A protein surface that mixes aromatic rings with acidic side chains poses a chemical problem: a binder has to cover the greasy groups without stranding charges or hydrogen-bonding groups away from water. The surface here belongs to a HicB-like antitoxin domain-containing protein from Pseudomonadota, and its partner is a 66-residue minibinder. Nothing is measured: every structure and outcome is a computed prediction.

Target sequence: MFLYIAIHKDAETGYGVTVPSLPGCFSYGNTLNQAIEEVKQAILFHIEGMLEDGKEPETNQPALETLITNPDYAGAQWFGIEVNIDHLTFKPERFNVSWPKYILNKVDTYVSQTHDTRSNFLAKAALERINRTEQNVGIAK

Starting binder: EEKIHIAGISRSASRIRALVRLPDGSILEVELDEPPVKPDDPDARLDGDRVTIGDYSFVPILRRIR

Here is the predicted structure of the unmutated complex.
Amino acid sequence: MFLYIAIHKDAETGYGVTVPSLPGCFSYGNTLNQAIEEVKQAILFHIEGMLEDGKEPETNQPALETLITNPDYAGAQWFGIEVNIDHLTFKPERFNVSWPKYILNKVDTYVSQTHDTRSNFLAKAALERINRTEQNVGIAK
Amino acid sequence: EEKIHIAGISRSASRIRALVRLPDGSILEVELDEPPVKPDDPDARLDGDRVTIGDYSFVPILRRIR
Repeated sequence: MFLYIAIHKDAETGYGVTVPSLPGCFSYGNTLNQAIEEVKQAILFHIEGMLEDGKEPETNQPALETLITNPDYAGAQWFGIEVNIDHLTFKPERFNVSWPKYILNKVDTYVSQTHDTRSNFLAKAALERINRTEQNVGIAK
Repeated sequence: EEKIHIAGISRSASRIRALVRLPDGSILEVELDEPPVKPDDPDARLDGDRVTIGDYSFVPILRRIR
């Protein structure tokens, strides 16, 4: 995945990085090289969160000429970077499960009351269980 | 009160999360329950079980240990 990034030198601290195609994605580095490397992790982190929320990242970049002339990015140094997101591609998969009807009825009642869906509730519940396990046992990548 | 480094911030419509690097090199994932002040101040601190960024203070929701 190719992205443009905007890097601003702060007189007091270091390098702040924004990603115009991913609003809300921000990183920081003490050196230019560190800022470029840190933003790759921030991008993966941001995209993972979007996918967990059932959203897909914008893959089209704004035209560079449009970005360079935007006064919101005045003074930025512009870079193009490549980030590998193959491990984050969460295509919807259909699969079959066999559950006790009593449990499924509880889920269906709950999601009806909370204006959710069976699929979204179950996916979030699985992620929450996994995250609790990793928090408790310190499973590292 | 220890000074920590914000490695990245991810804001969406539903939540705000941060990658925080501790002094020992480990990385925490935290979820923020309110919109932060614009992240133009990279300084953050860990004070007990709370992360502070500027005038705002947050409780970590999720931790990641390397």

All substitutions are in the binder, and each step is compared with the best design so far.

## Step 1: Positions 17, 18 and 65

The starting binder cannot be placed reliably on the target, so its contacts are unknown. The sequence containing p.Arg17Trp + p.Ala18Val + p.Ile65Val, in strands 2 and 7, is predicted to bind more loosely. Its placement is also uncertain, leaving the loss unexplained.

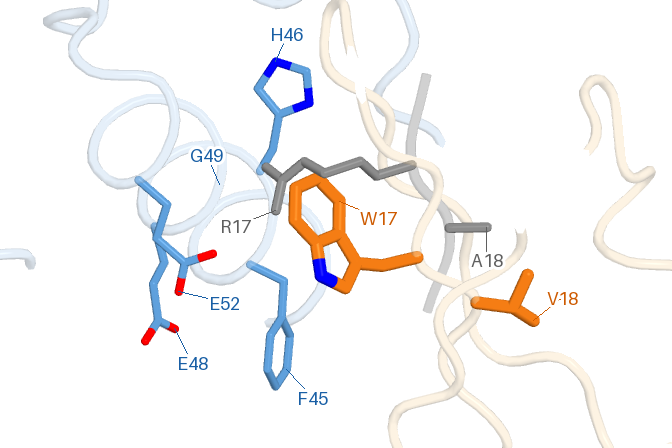
The p.Arg17Trp + p.Ala18Val sites with target Phe45, His46 and Glu48; close-ups show old side chains in gray, new ones in orange and target residues in blue. In every panel, a dashed line is a polar contact in that particular model; a bond that most other predictions lack is treated as absent in the text.

## Step 2: Position 9

Introduced into strand 1, where the old contacts are unknown, p.Ile9Leu is a roughly neutral change for predicted binding. With neither version docked reliably, this says little about the position. Ile9 stays.

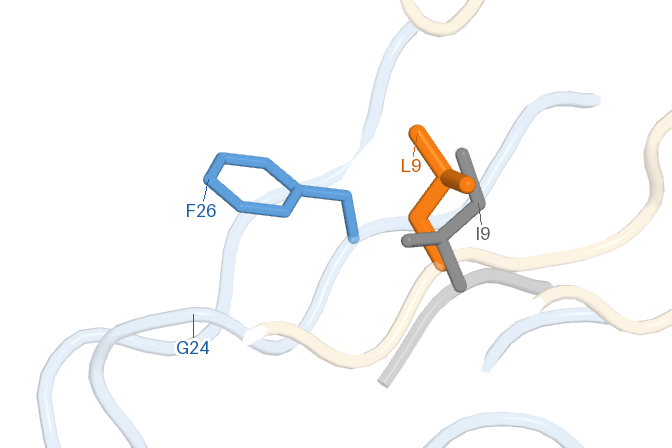
The p.Ile9Leu site with target Gly24 and Phe26.

## Step 3: Position 15

Binder Arg15, in strand 2, has no known partner at this stage. Note that p.Arg15Gly is expected to weaken the complex. Placement remains uncertain, though glycine both removes a charge and tends to destabilize strands.

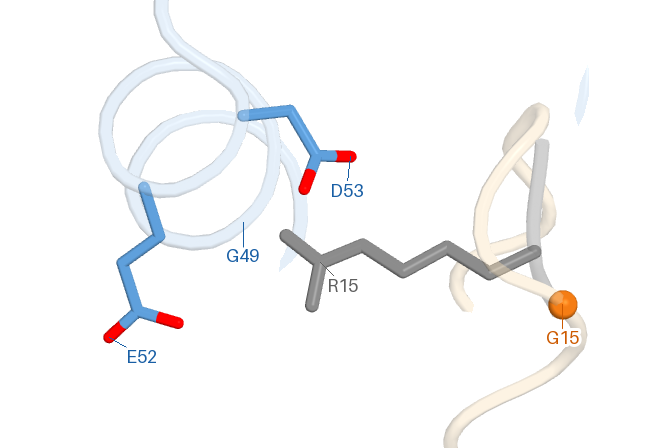
The p.Arg15Gly site with target Gly49, Glu52 and Asp53.

## Step 4: Position 7

In strand 1, p.Ala7Ile replaces a small residue whose contacts are unknown. It yields a binder predicted to grip more firmly, and is carried forward. The complex now has a credible arrangement: Ile7 rests against target Gln41 and makes a backbone hydrogen bond to target Ser27. Isoleucine favors strands and offers more surface than alanine, which probably helps seat this edge.

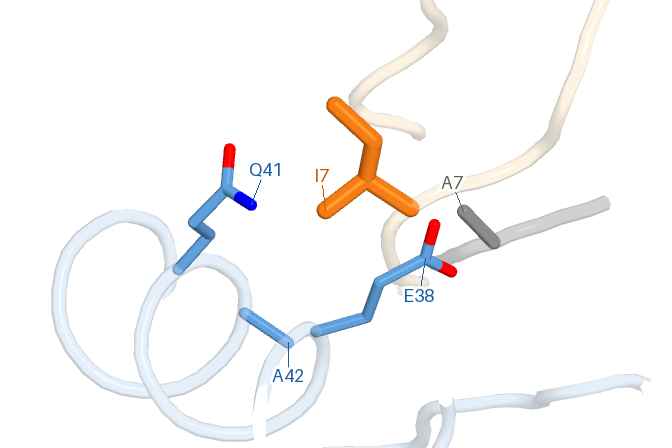
The p.Ala7Ile site with target Glu38, Gln41 and Ala42.

## Step 5: Positions 19, 21 and 29

Binder Leu19 and Glu29, in strands 2 and 3, lie against target Phe45, while Arg21 grazes target Gln41. The sequence containing p.Leu19Glu + p.Arg21Glu + p.Glu29Gln is predicted to bind far more loosely. Reliable docking is lost. A carboxylate beside the ring is a plausible cause, but the three changes are not separated.

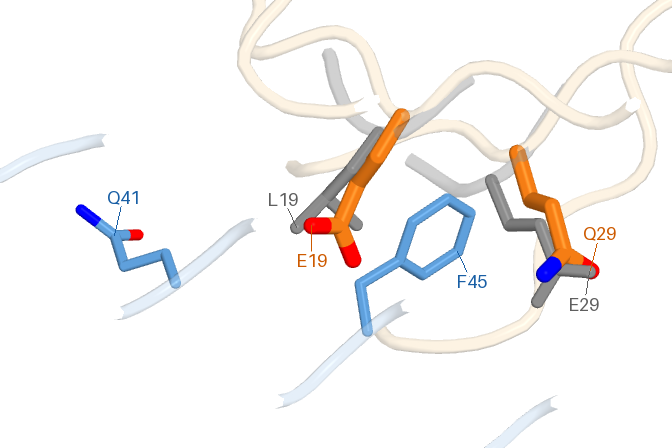
The p.Leu19Glu + p.Glu29Gln sites, overlaid on the earlier design's pose, with target Gln41 and Phe45.

## Step 6: Positions 9, 15 and 24

Binder Ile9 touches target Phe26 and pairs with its backbone. Arg15 forms salt bridges with target Glu52 and Asp53 and hydrogen-bonds to the target's Gly49 backbone; loop residue Asp24 has no lasting partner. Together, p.Ile9Leu + p.Arg15His + p.Asp24Ser are a major setback for predicted binding. No dependable placement survives. Shorter, mostly neutral histidine may fail to replace the salt bridges, though the other substitutions could contribute.

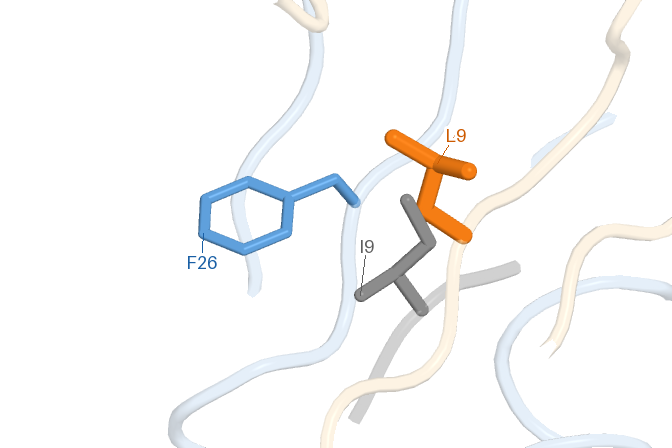
The p.Ile9Leu site with target Phe26.

## Step 7: Positions 19 and 64

Binder Leu19 covers target Phe45, and Arg64 in strand 7 forms a salt bridge with target Glu52. The pair p.Leu19Glu + p.Arg64Lys is expected to weaken the complex greatly. The arrangement again becomes uncertain. Lysine preserves the charge, so suspicion falls mainly on Glu19, which also appears in step 5.

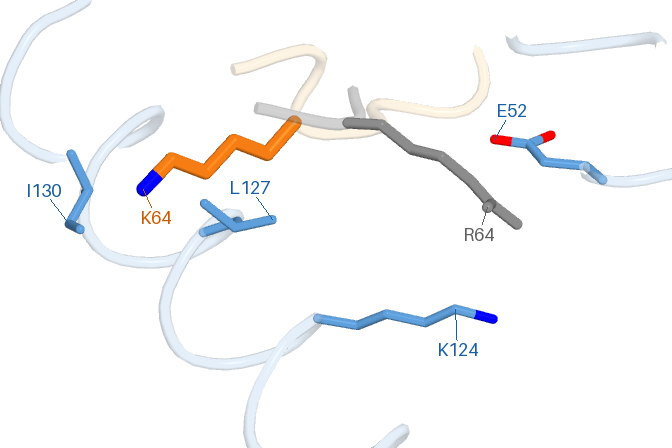
The p.Arg64Lys site, overlaid on the earlier design's pose, with target Glu52, Lys124, Leu127 and Ile130.

## Step 8: Position 42

Binder Pro42, in strand 4, sits against target Tyr28. Here p.Pro42Phe yields a binder predicted to grip about as firmly. Phenylalanine touches the same tyrosine while the binder shifts, so the larger ring apparently adds little. Pro42 stays.

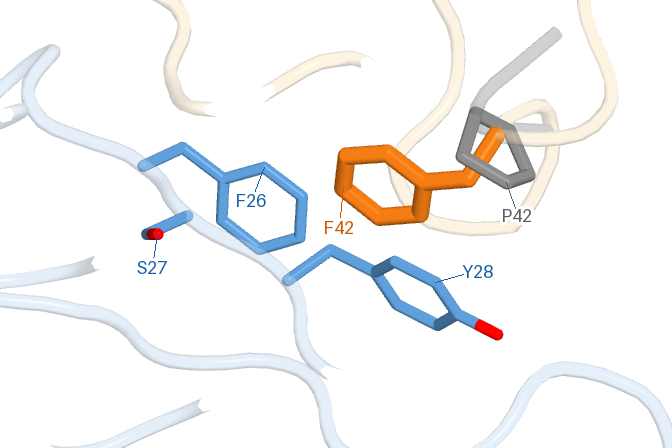
The p.Pro42Phe site with target Phe26, Ser27 and Tyr28.

## Step 9: Positions 15, 24 and 65

Binder Arg15 engages target Gly49, Glu52 and Asp53, whereas Asp24 and Ile65 make no persistent contact. The sequence containing p.Arg15Ile + p.Asp24Ser + p.Ile65Leu is predicted to bind much more loosely. It cannot be positioned with confidence. Losing the charge opposite two acids is the likeliest cause, although Ser24 is also shared with step 6.

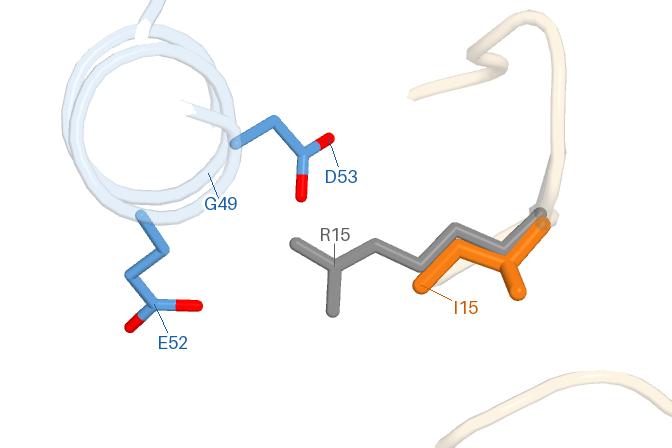
The p.Arg15Ile site, overlaid on the earlier design's pose, with target Gly49, Glu52 and Asp53.

## Step 10: Position 6

Binder Ile6, in strand 1, only brushes target Tyr28 and Glu38. Introduced here, p.Ile6Leu is an improvement for predicted binding, and it is kept. Leu6 settles against Tyr28, the binder shifts, and its Ile7 gains a backbone hydrogen bond with that tyrosine. Leucine branches farther from the backbone, which may let it meet the ring while the strands pair more closely.

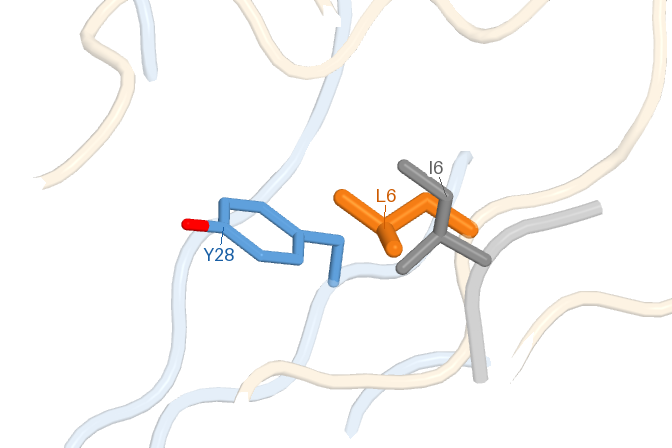
The p.Ile6Leu site with target Tyr28.

## Step 11: Positions 6 and 11

Binder Leu6 rests on target Tyr28; farther along strand 1, Arg11 touches target Gly24 and pairs with its backbone. The combination p.Leu6Arg + p.Arg11Tyr is expected to weaken the complex severely. Docking becomes unreliable. Either change could disturb the strand pairing, one by adding charge at a nonpolar contact, the other by adding a rigid ring.

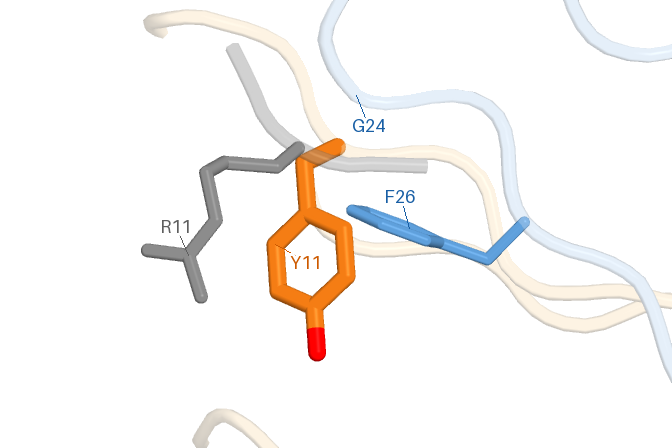
The p.Arg11Tyr site with target Gly24 and Phe26.

## Step 12: Positions 1, 38 and 41

Among three binder loop residues, Lys38 lies against target Phe26, while Glu1 and Asp41 have no regular partners. Making p.Glu1Met + p.Lys38Leu + p.Asp41Ser yields a binder predicted to grip far more firmly, and all three are retained. Leu38 covers Phe26, Ser41 meets target Thr13, and Met1 stays free. Binder Arg11 also reaches Phe26, and Pro42 reaches target Gly29 and Asn30. Shedding charge may let the loop settle onto the target, but no single substitution can claim the gain.

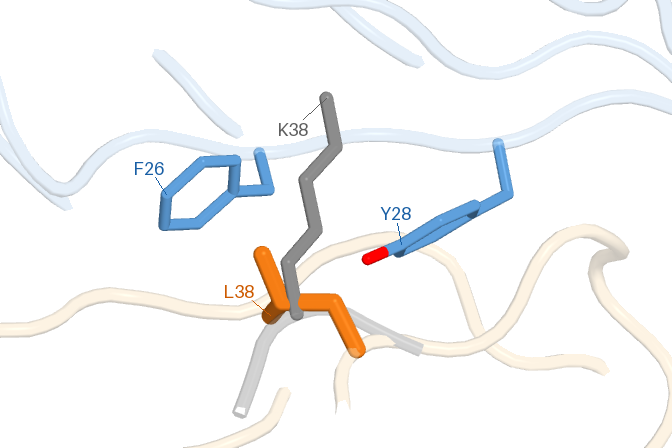
The p.Lys38Leu site with target Phe26 and Tyr28, the old binder overlaid on the new pose.

## Step 13: Positions 1, 6 and 38

Binder Met1 is free, Leu6 touches target Tyr28, and Leu38 touches target Phe26. The sequence containing p.Met1Glu + p.Leu6Ile + p.Leu38Lys is predicted to bind far more loosely. Ile6 still meets Tyr28, but Lys38 leaves Phe26 and only skims Tyr28. Binder Pro42 loses target Gly29 and Asn30, and Arg66 loses its salt bridge to target Glu48. Ser41 evidently cannot offset these reversals; the leucines probably matter, without this step distinguishing them.

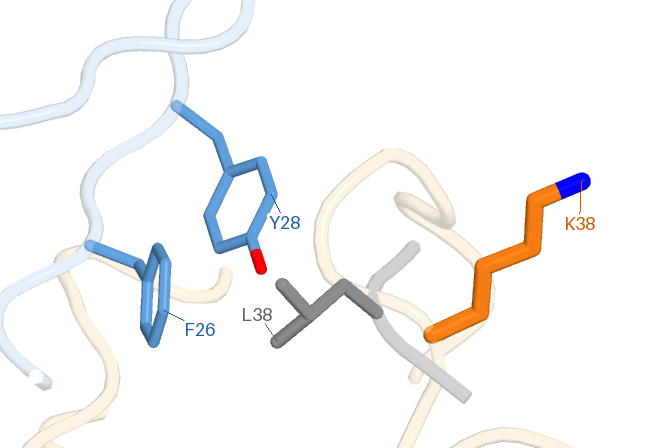
The p.Leu38Lys site with target Phe26 and Tyr28.

## Step 14: Positions 11 and 37

Binder Arg11 pairs with target Gly24 and touches Phe26; loop residue Val37 has no steady contact. Introduced together, p.Arg11Ile + p.Val37Arg are a large setback for predicted binding. Ile11 preserves those contacts and Arg37 finds none, while binder Pro42 loses target Gly29 and Asn30. The local contacts do not explain so large a drop.

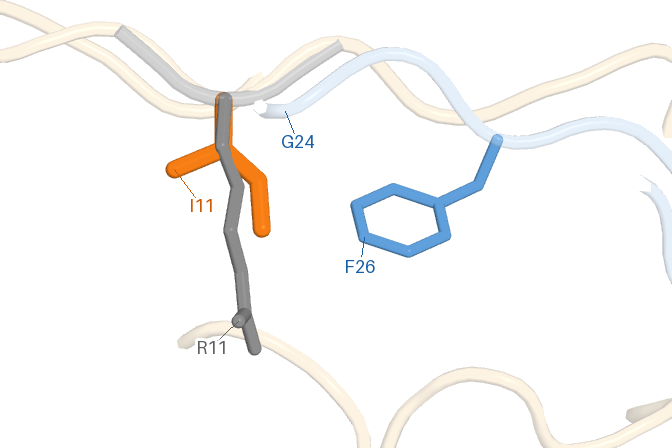
The p.Arg11Ile site with target Gly24 and Phe26.

## Step 15: Position 9

Binder Ile9 now touches target Phe26 and Tyr28 and pairs with the Phe26 backbone. In this setting, p.Ile9Leu is expected to weaken the complex substantially. Leu9 keeps the same partners, and binder His5 gains a hydrogen bond to target Glu38. However, binder Arg11, Ser14 and Pro39 lose contacts with target Phe26, Asp53 and Tyr28, respectively. Isoleucine's shape seems to matter once there is a defined interface to disturb, which step 2 lacks.

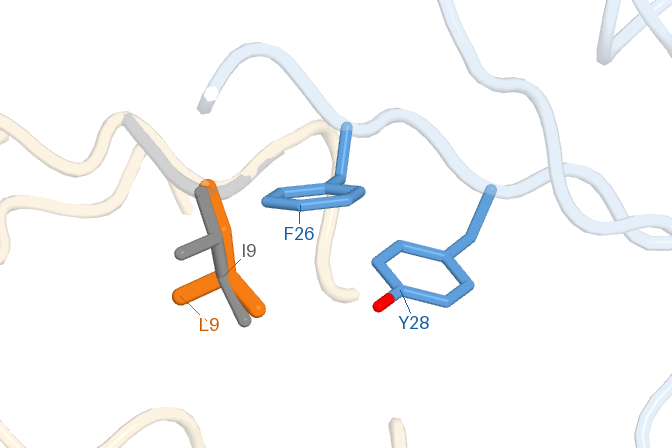
The p.Ile9Leu site with target Phe26 and Tyr28.

## Step 16: Positions 12 and 56

Binder Ser12, in strand 1, makes glancing contact with target Asp53; Tyr56, in strand 6, has no steady partner. The pair p.Ser12Met + p.Tyr56Glu yields a binder predicted to grip more firmly, and both are carried forward. Met12 lies across target His46, Gly49 and Met50, while Glu56 remains unengaged. Binder His5 gains target Gln34 and Glu38, although Arg15 loses its bridge to Asp53. Flexible methionine plausibly fills the space that glycine leaves on the target helix.

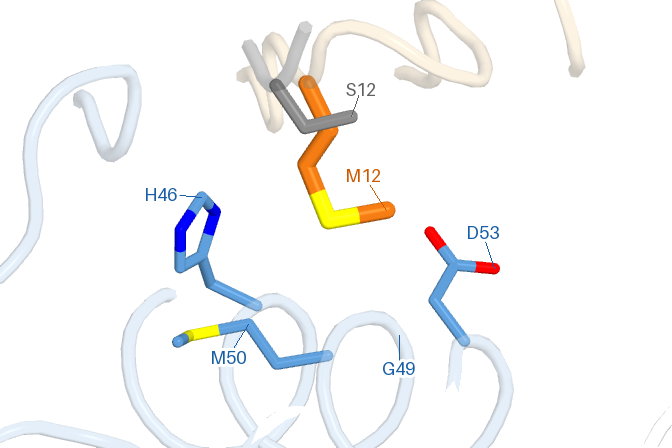
The p.Ser12Met site with target His46, Gly49, Met50 and Asp53.

## Step 17: Positions 15 and 40

Binder Arg15 bridges to target Glu52. Loop residue Asp40 touches target Thr13 and bonds to the Gly14 backbone, but sits near the like-charged target Asp10. The sequence containing p.Arg15Gln + p.Asp40Asn is predicted to bind more loosely. Gln15 has no stable partner, and Asn40 keeps only the backbone bond. Binder His5 and Ile9 also lose target Gln34 and Tyr28, respectively. Any relief from repulsion appears outweighed by the lost contacts.

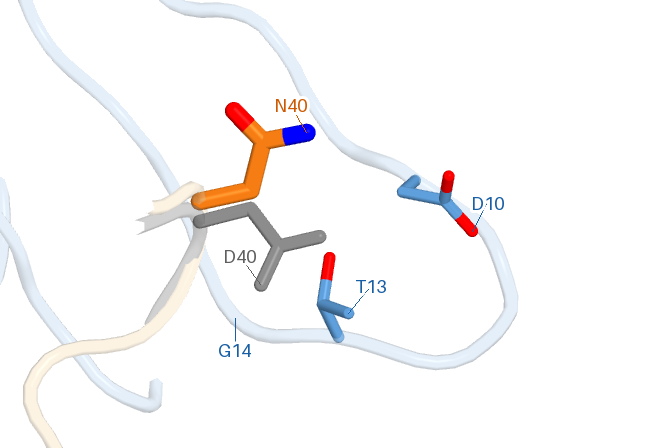
The p.Asp40Asn site with target Asp10, Thr13 and Gly14.

## Step 18: Position 19

Binder Leu19 lies against target Phe45. Introduced alone, p.Leu19Glu is a major setback for predicted binding. Glu19 still touches the ring and hydrogen-bonds to target Gln41, but contacts elsewhere reshuffle, with binder Met12 losing target His46 and Pro39 losing target Tyr28. The new bond probably cannot repay the cost of partly burying a charge, consistent with steps 5 and 7.

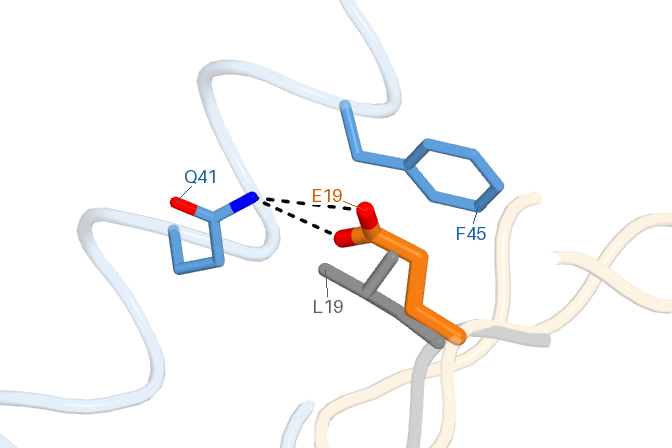
The p.Leu19Glu site with target Gln41 and Phe45.

## Step 19: Position 12

Binder Met12 spans target His46, Gly49 and Met50. The reversal p.Met12Ser is expected to weaken the complex markedly. Ser12 merely grazes target Asp53, and although binder Arg15 regains its bridge to that acid, His5, Pro39 and Pro42 each lose a contact. Since Glu56 remains, this isolates methionine's contribution, most likely its coverage of the helix.

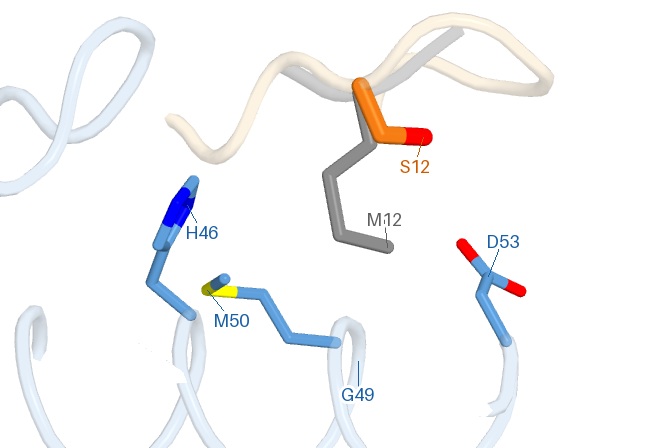
The p.Met12Ser site with target His46, Gly49, Met50 and Asp53.

## What this target wants

The best design overall comes from step 16 and carries p.Glu1Met + p.Ile6Leu + p.Ala7Ile + p.Ser12Met + p.Lys38Leu + p.Asp41Ser + p.Tyr56Glu. It is predicted to bind far better than the start, with a confidently modelled interface.

Final binder: MEKIHLIGISRMASRIRALVRLPDGSILEVELDEPPVLPDSPDARLDGDRVTIGDESFVPILRRIR

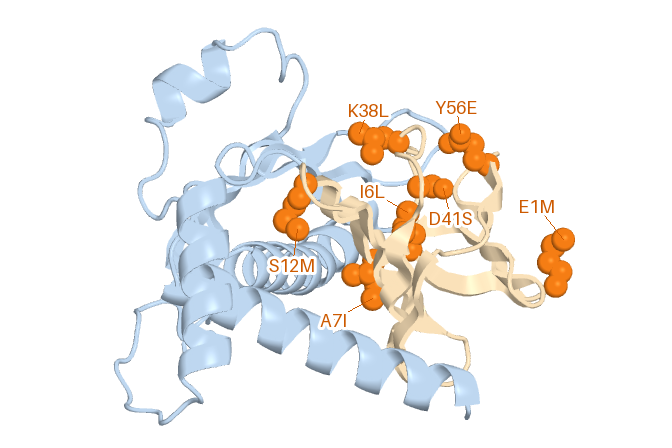
The final complex, with the target pale blue, the binder pale orange and side chains that differ from the start as orange spheres.

The predictions favor a binder strand whose positions 7, 9 and 11 pair with the backbone of target Tyr28, Phe26 and Gly24. Side-chain shape matters along it: leucine is preferred at 6 and isoleucine at 7 and 9. Against the target helix, the models favor a long nonpolar methionine at 12 and leucine at 19, beside target Phe45. Leucine at 38, covering target Phe26, and arginine at 15, facing target Glu52, also look valuable, though their support comes mostly from combined substitutions.

The changes to avoid are an acid at binder position 19, shrinking 12 to serine, swapping Ile9 for leucine and, less certainly, replacing Arg11 or Arg15. In these predictions, extra bulk or a new hydrogen bond is no guarantee of gain; the target favors well-fitted nonpolar contacts around paired strands, with positive charges placed opposite its acids.